# Nanobody variants against 7,8-dihydroneopterin aldolase

The target was 7,8-dihydroneopterin aldolase, an enzyme of folate biosynthesis. The nanobody's site was a mostly helical surface where alanines and larger hydrophobic residues lay among glutamines. All the structures and outcomes described here were computed rather than measured, with each effect on binding inferred from a model of the complex.

Target sequence: MDKVYVTGLKVDAYIGVYDWEHEQTQPLILDLEMDWDHRKAAESEQLNDALDYDALSQAVIQFIQARPRALIETIAEEVAQLILQQFKTPRVRVKVAKPQAVPAAQYTAVEIVRSQVR

Starting nanobody: DVQLVESGGGLVQPGGSLRLSCAASGFTSDTFLMGWFRQAPGKEREFIGAIFVLVGIPFYAISEKGRFTISRDNSKNTLYLQMNSLRPEDTAVYYCAKSDEVLRDIRKDFEYWGQGTLVTVSS

Folding the sequences together gives this model.
């Protein structure tokens, strides 16, 4: 299946359960992969036939920043549902990386795949 | 045409409760956000909270203390604001707002606005 990628999307968010995490934002790094058939857009050259990755990226950033979350698992799940429902992709892969979670590691991350049912 | 009509305002005693409704007409499958604002006499318009419509997830102003709850009935295309433990300082015109597109600032830059409904909290 053809794909649209948004890779390395940086989002400053309130994330975590510790007191210091409630007092300041941390960077999260998202990798997003959406199923999307490119043939219509390539033939028509109409923007409406393409996945609007700029609007998708802005919606994801604002959605994460709208309220704090305790777990990056919650962010991954909610972002997947936002993308599926708002942008009509049949399938999305969401990876959420938290660079500050384990100082000895470059990052820790969760990754999920979700699809439209039916 | 998108049209927003607020209802449910009125006079209420301190400590009382009130539920505001906002009926939206127009195409809602493209809606990104719906929200509530208020404006007291002589003050700037204040954000109360909003909901990401398709996923049904609300968020509130940082100053909100948990007395107000936003919900939506997707089947009726109606946004609600439940207000509890009302105080005289809650007296204001309450506005419903909607945006179909991603906003620069989800706490103030909405595209469509209702005409407002007056809430008066007084003994």

Numbering runs sequentially along each chain, without an antibody scheme. Target residues are always labelled as such, and all others belong to the nanobody.

In the starting model, F32 of CDR1 lay against target A59 and Q86. CDR2 covered the area around target F63, A66 and L82, while CDR3 followed the target helix from A55 to A66. Each variant was made from the baseline, meaning the best design so far, and compared with it.

## CDR3 and its neighbouring loops

R104K with R107Y, both in CDR3, left predicted binding essentially unchanged, so neither was kept. Lysine at 104 only brushed target Q62, as arginine had. R107 had donated a hydrogen bond to the backbone of target A66, whereas tyrosine merely grazed target Q65 and A66. That bond therefore seemed dispensable, at least in this pairing.

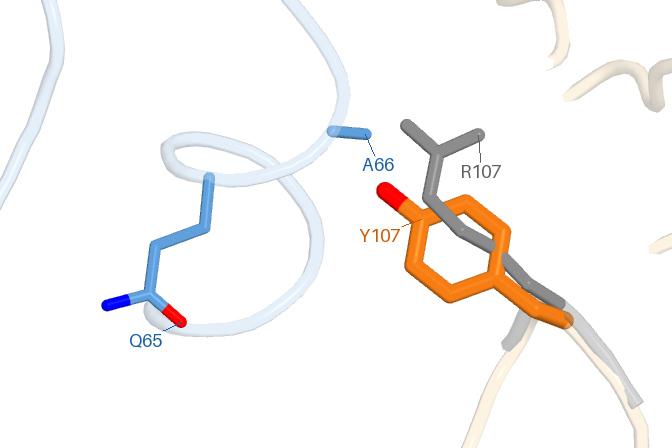
R107Y is shown near target Q65 and A66, with the old side chain gray, the new one orange and target residues blue. The close-ups each come from a single predicted structure, whose polar contacts are dashed; the text counts only contacts that most of the models share.

D30K in CDR1 with I57L in CDR2 made predicted binding far weaker. D30 had skimmed target Q86, and I57 had rested against target F63, R67 and E78. The variant could not be placed reliably, so its contacts were unknown. Either the charge reversal or leucine's different branching could have spoiled the fit.

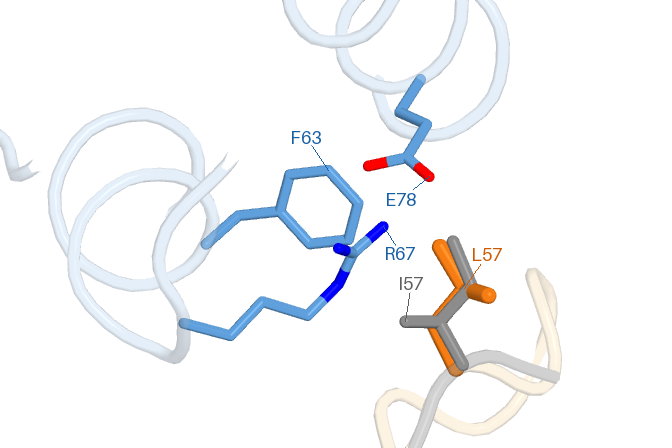
I57L is shown with target F63, R67 and E78.

The CDR3 pair S99A and E101Y was predicted to destabilize the complex severely. Neither original residue had a consistent contact with the target. Alanine made none either, and tyrosine only just reached target A55. The contacts did not explain this loss, although a change in the loop's shape or charge was a possible cause.

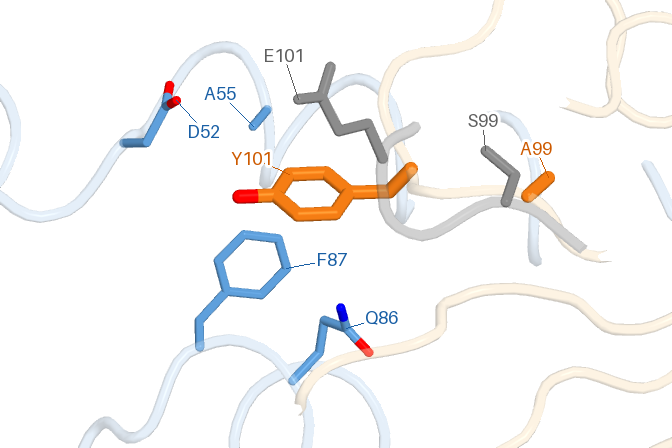
E101Y and S99A are shown with target D52, A55, Q86 and F87.

With L54M in CDR2 and L103H in CDR3, the modelled interface improved, and both mutations entered the baseline. Methionine lay against target Q85 and Q86, as leucine had. Position 103 exchanged a backbone hydrogen bond to target Q62 for light contacts with target D54, A55, Q58 and Q62. Flexible methionine may have settled better among the glutamines, or histidine may have suited its polar surroundings, but the two effects could not be separated.

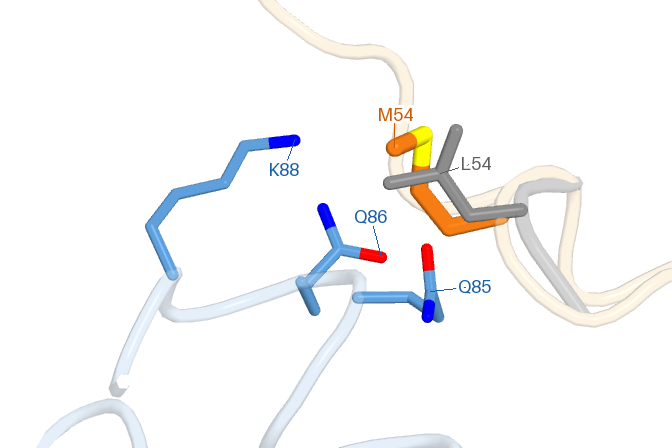
L54M is shown beside target Q85, Q86 and K88.

## CDR2 and the contacts around it

Predicted affinity was much lower after the CDR2 mutations F52V and P58A. F52 had pressed against target F63 and A66, while P58 had been in slight contact with target R67. No dependable binding arrangement emerged for the variant. Valine was probably too short to replace the ring on this hydrophobic patch, and losing proline may also have loosened the loop.

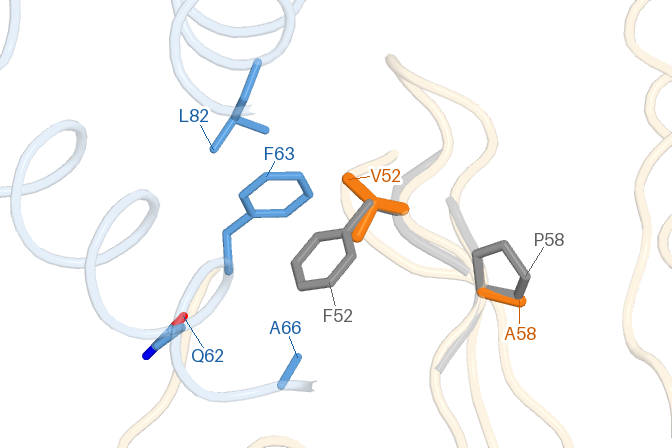
F52V and P58A are overlaid on the earlier design's pose, with target Q62, F63, A66 and L82.

D30E in CDR1 and R104Q in CDR3 made no appreciable difference to predicted binding and were not retained. In the baseline, D30 formed a salt bridge with target K88, and the backbone of R104 hydrogen-bonded to target Q62. Afterwards, E30 only grazed target Q86, and Q104 brushed target Q58 and Q62. Neither polar link appeared essential, perhaps because water competes well for such interactions.

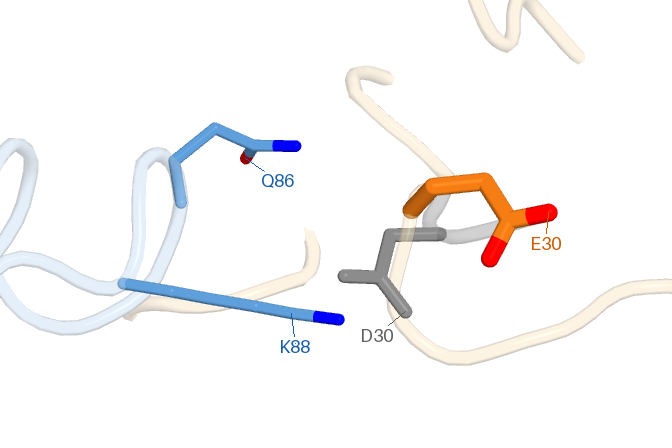
D30E is shown with target Q86 and K88.

Combining F52G in CDR2 with V102T in CDR3 sharply reduced predicted binding. The model gave no trustworthy placement for this variant. Glycine removed the whole side chain that had met target F63 and A66. V102 had sat against target Q58 and A59, with its backbone hydrogen-bonded to target Q62, and threonine replaced one of its methyl groups with a hydroxyl. Both mutations plausibly cost nonpolar packing.

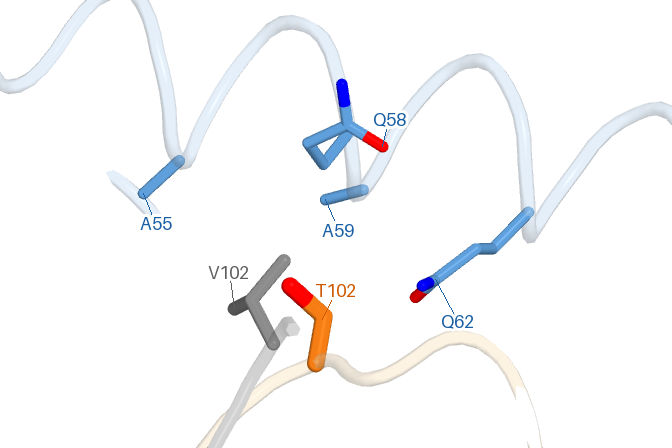
V102T is overlaid on the earlier design's pose, with target A55, Q58, A59 and Q62.

F52Y and I57W, both in CDR2, caused the modelled interface to deteriorate badly. The original residues had shared target F63, with F52 also meeting target A66 and I57 meeting target E78. The variant's position on the target was uncertain. Adding a hydroxyl and a bulky indole around the same target ring may have overcrowded it.

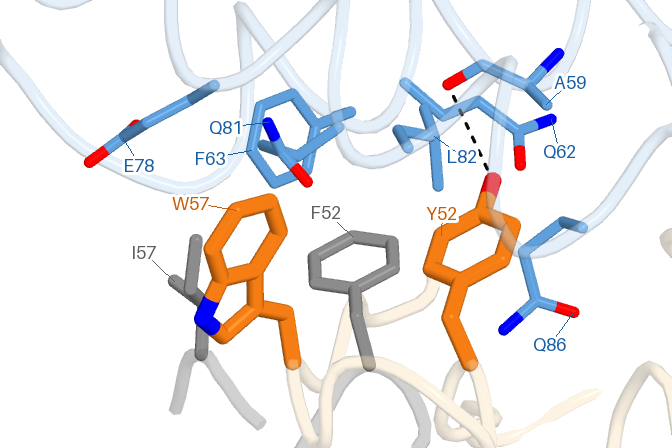
F52Y and I57W are shown amid target residues including Q62, F63, E78 and L82.

## Around target Q62 and Q86

Predicted binding was weaker with I106V and R107L in CDR3. I106 had leaned on target Q62 and A66, but the shorter valine kept only a glancing contact with target Q62. Leucine at 107 lost the hydrogen bond to the target A66 backbone and found no lasting partner. New packing between R104 and target Q58 did not make up the difference. Since that hydrogen bond had been lost harmlessly with R107Y, shortening I106 was a plausible cause, though it was not tested alone.

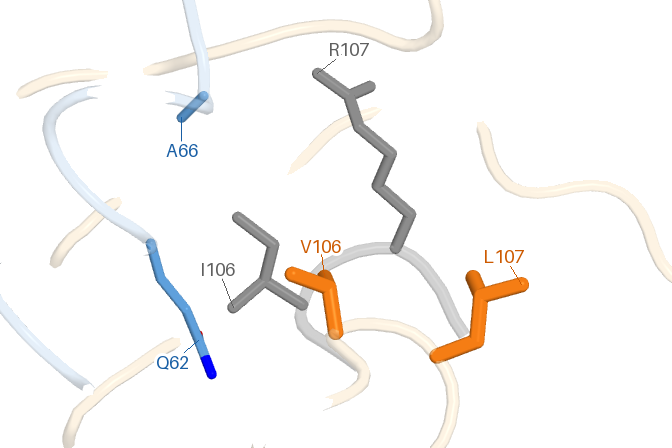
I106V and R107L are shown beside target Q62 and A66.

M54S in CDR2 with the CDR3 reversion H103L left predicted affinity about level, so the baseline kept M54 and H103. Serine still lay against target Q85 and Q86 and added a hydrogen bond to the latter. Leucine replaced histidine's light contacts with the earlier backbone hydrogen bond to target Q62. Position 54 apparently could accept a small polar residue, although a gain at one position might have masked a loss at the other.

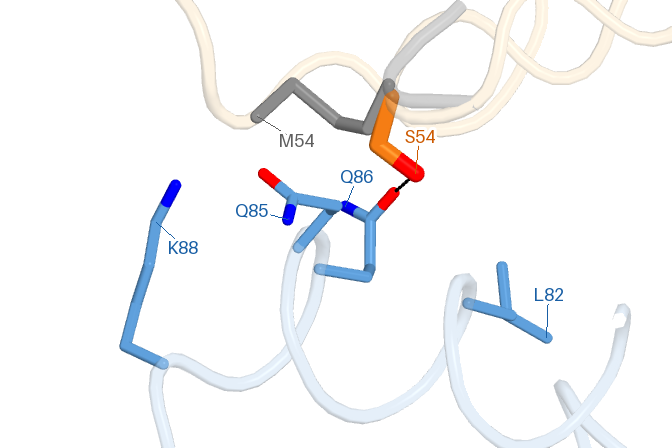
M54S is shown with target L82, Q85, Q86 and K88.

## The aromatic positions and their neighbours

F32W in CDR1 together with F52Y in CDR2 lowered predicted affinity greatly. In the baseline, F32 rested only on target A59, while tryptophan extended to target L82, Q86 and F87 as well. Y52 kept target F63 but lost target A66, and I106 also lost its packing there. The broader contact at 32 thus came with poorer coverage of target A66, possibly because the tyrosine hydroxyl shifted the fit.

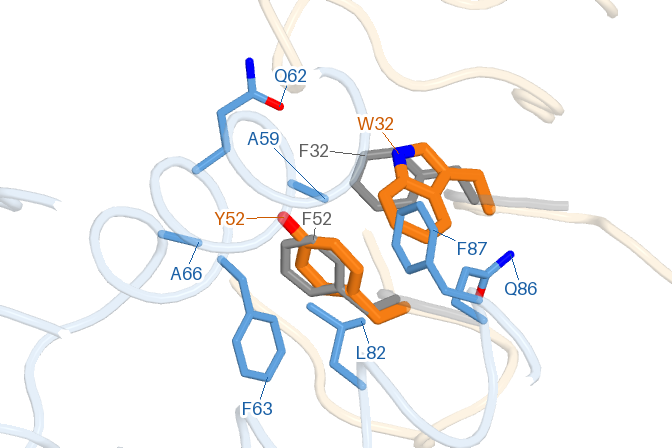
F32W and F52Y are shown with target A59, Q62, F63, A66, L82, Q86 and F87.

F32W together with F110Y in CDR3 was predicted to stabilize the complex, and this variant became the baseline. W32 kept the contact with target A59, spread onto target Q62, L82 and Q86, and hydrogen-bonded to target Q62. An indole offers both more surface than a phenyl ring and an NH donor, which suits a patch mixing nonpolar residues with glutamines. Position 110 had no persistent target contact before or after. Tryptophan was therefore the likelier source of the gain, and F52Y of the preceding loss, but an indirect contribution from Y110 remained possible.

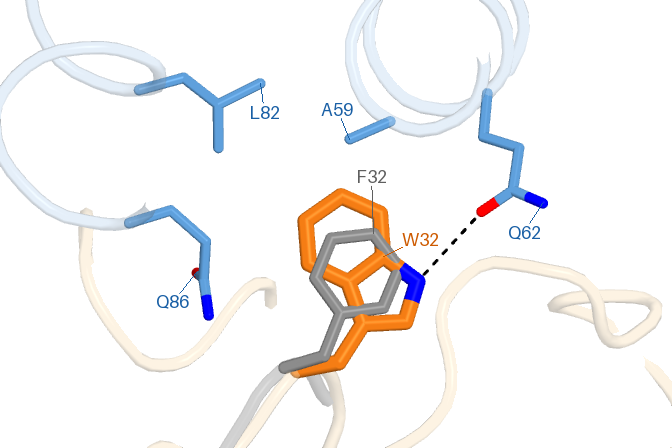
F32W is shown among target A59, Q62, L82 and Q86.

The CDR2 mutations F52Y and F59I weakened predicted binding drastically. F52 had contacted target F63 and A66, F59 had also covered target A66, and the variant had no reliable docked position. Isoleucine may have been a poor substitute for a flat ring over that small alanine. However, every variant containing Y52 had fared badly, so the cost of F59I itself was unclear.

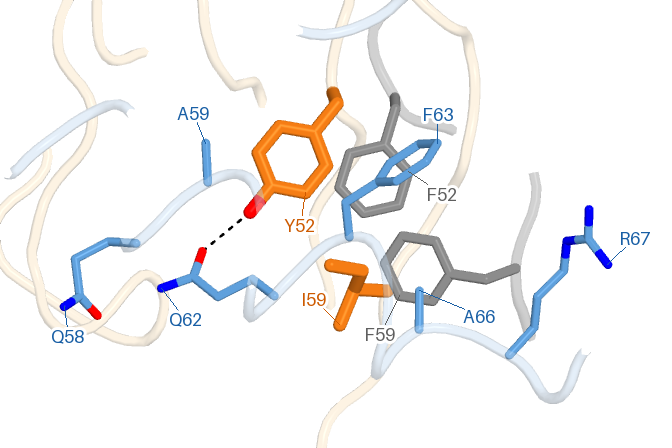
F52Y and F59I are shown with target Q58, A59, Q62, F63, A66 and R67.

Predicted binding was heavily reduced by V55K with F59M, again in CDR2. V55 had nestled among target F63, Q81 and L82, and F59 had lain on target A66. The new model was too uncertain to assign contacts. Burying a long, charged lysine in valine's largely nonpolar niche would probably have been costly, and removing the ring at 59 may have added to the damage.

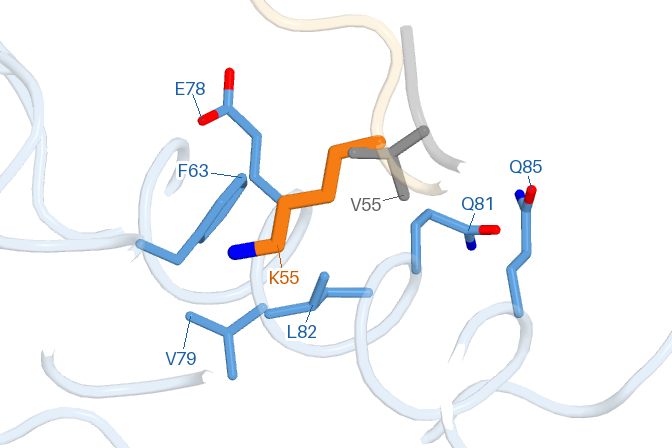
V55K is overlaid on the earlier design's pose, with target F63, E78, V79, Q81, L82 and Q85.

The modelled interface deteriorated greatly when the reversion M54L was paired with F59A in CDR2. M54 had lain along target Q85 and Q86, and F59 over target A66, but no convincing placement was found for the variant. Leucine had made the same contacts as methionine in the starting design, which pointed to the truncation of F59 as the larger problem.

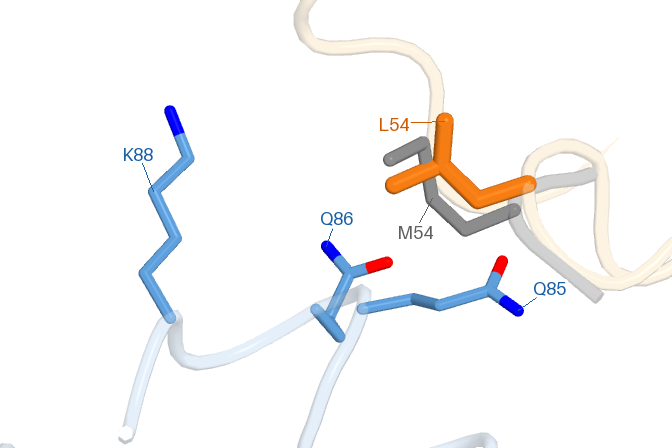
M54L is shown beside target Q85, Q86 and K88.

H103W alone, in CDR3, gave stronger predicted binding and was carried forward. In the baseline, histidine rested against target Q58. Tryptophan covered target D54, A55 and Q58, and neighbouring V102 gained packing against target A55. As the only mutation, H103W could be credited directly, and its larger ring probably helped by covering more of the helix surface.

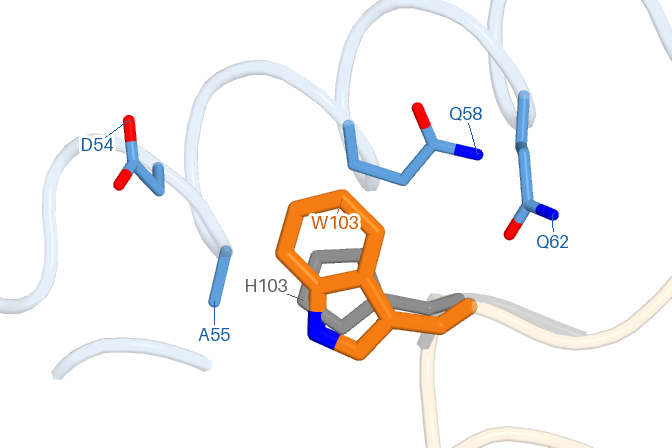
H103W is shown with target D54, A55, Q58 and Q62.

## The whole interface

The best design carried F32W, L54M, L103W and F110Y relative to the start. Its predicted binding was far stronger than the starting nanobody's, and its interface was modelled with confidence.

Final nanobody: DVQLVESGGGLVQPGGSLRLSCAASGFTSDTWLMGWFRQAPGKEREFIGAIFVMVGIPFYAISEKGRFTISRDNSKNTLYLQMNSLRPEDTAVYYCAKSDEVWRDIRKDYEYWGQGTLVTVSS

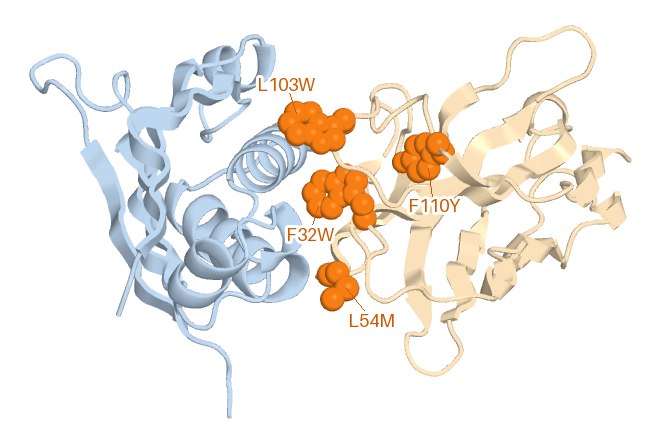
The final complex is shown with the target pale blue, the nanobody pale orange and the side chains that differ from the start as orange spheres.

The predictions favored a hydrophobic CDR2 over target F63, A66 and L82, with phenylalanines at 52 and 59 and compact, branched side chains at V55 and I57. They also favored tryptophan at 32, spanning target A59, L82 and Q86 while hydrogen-bonding to target Q62, and at 103, against target D54, A55 and Q58. V102 and I106 supplied aliphatic packing along the helix, and the backbones of V102 and R104 hydrogen-bonded to target Q62. Positions 30, 54, 104 and 107 allowed some substitutions.

The changes to avoid, according to these models, were shrinking F52 or giving it a hydroxyl, removing the ring at 59, putting lysine at 55 or 30, and reshaping I57. The pairs I106V with R107L and S99A with E101Y were also disfavored. All of these warnings came from double mutants, so they were firmest at positions 52 and 59, where several different combinations pointed the same way.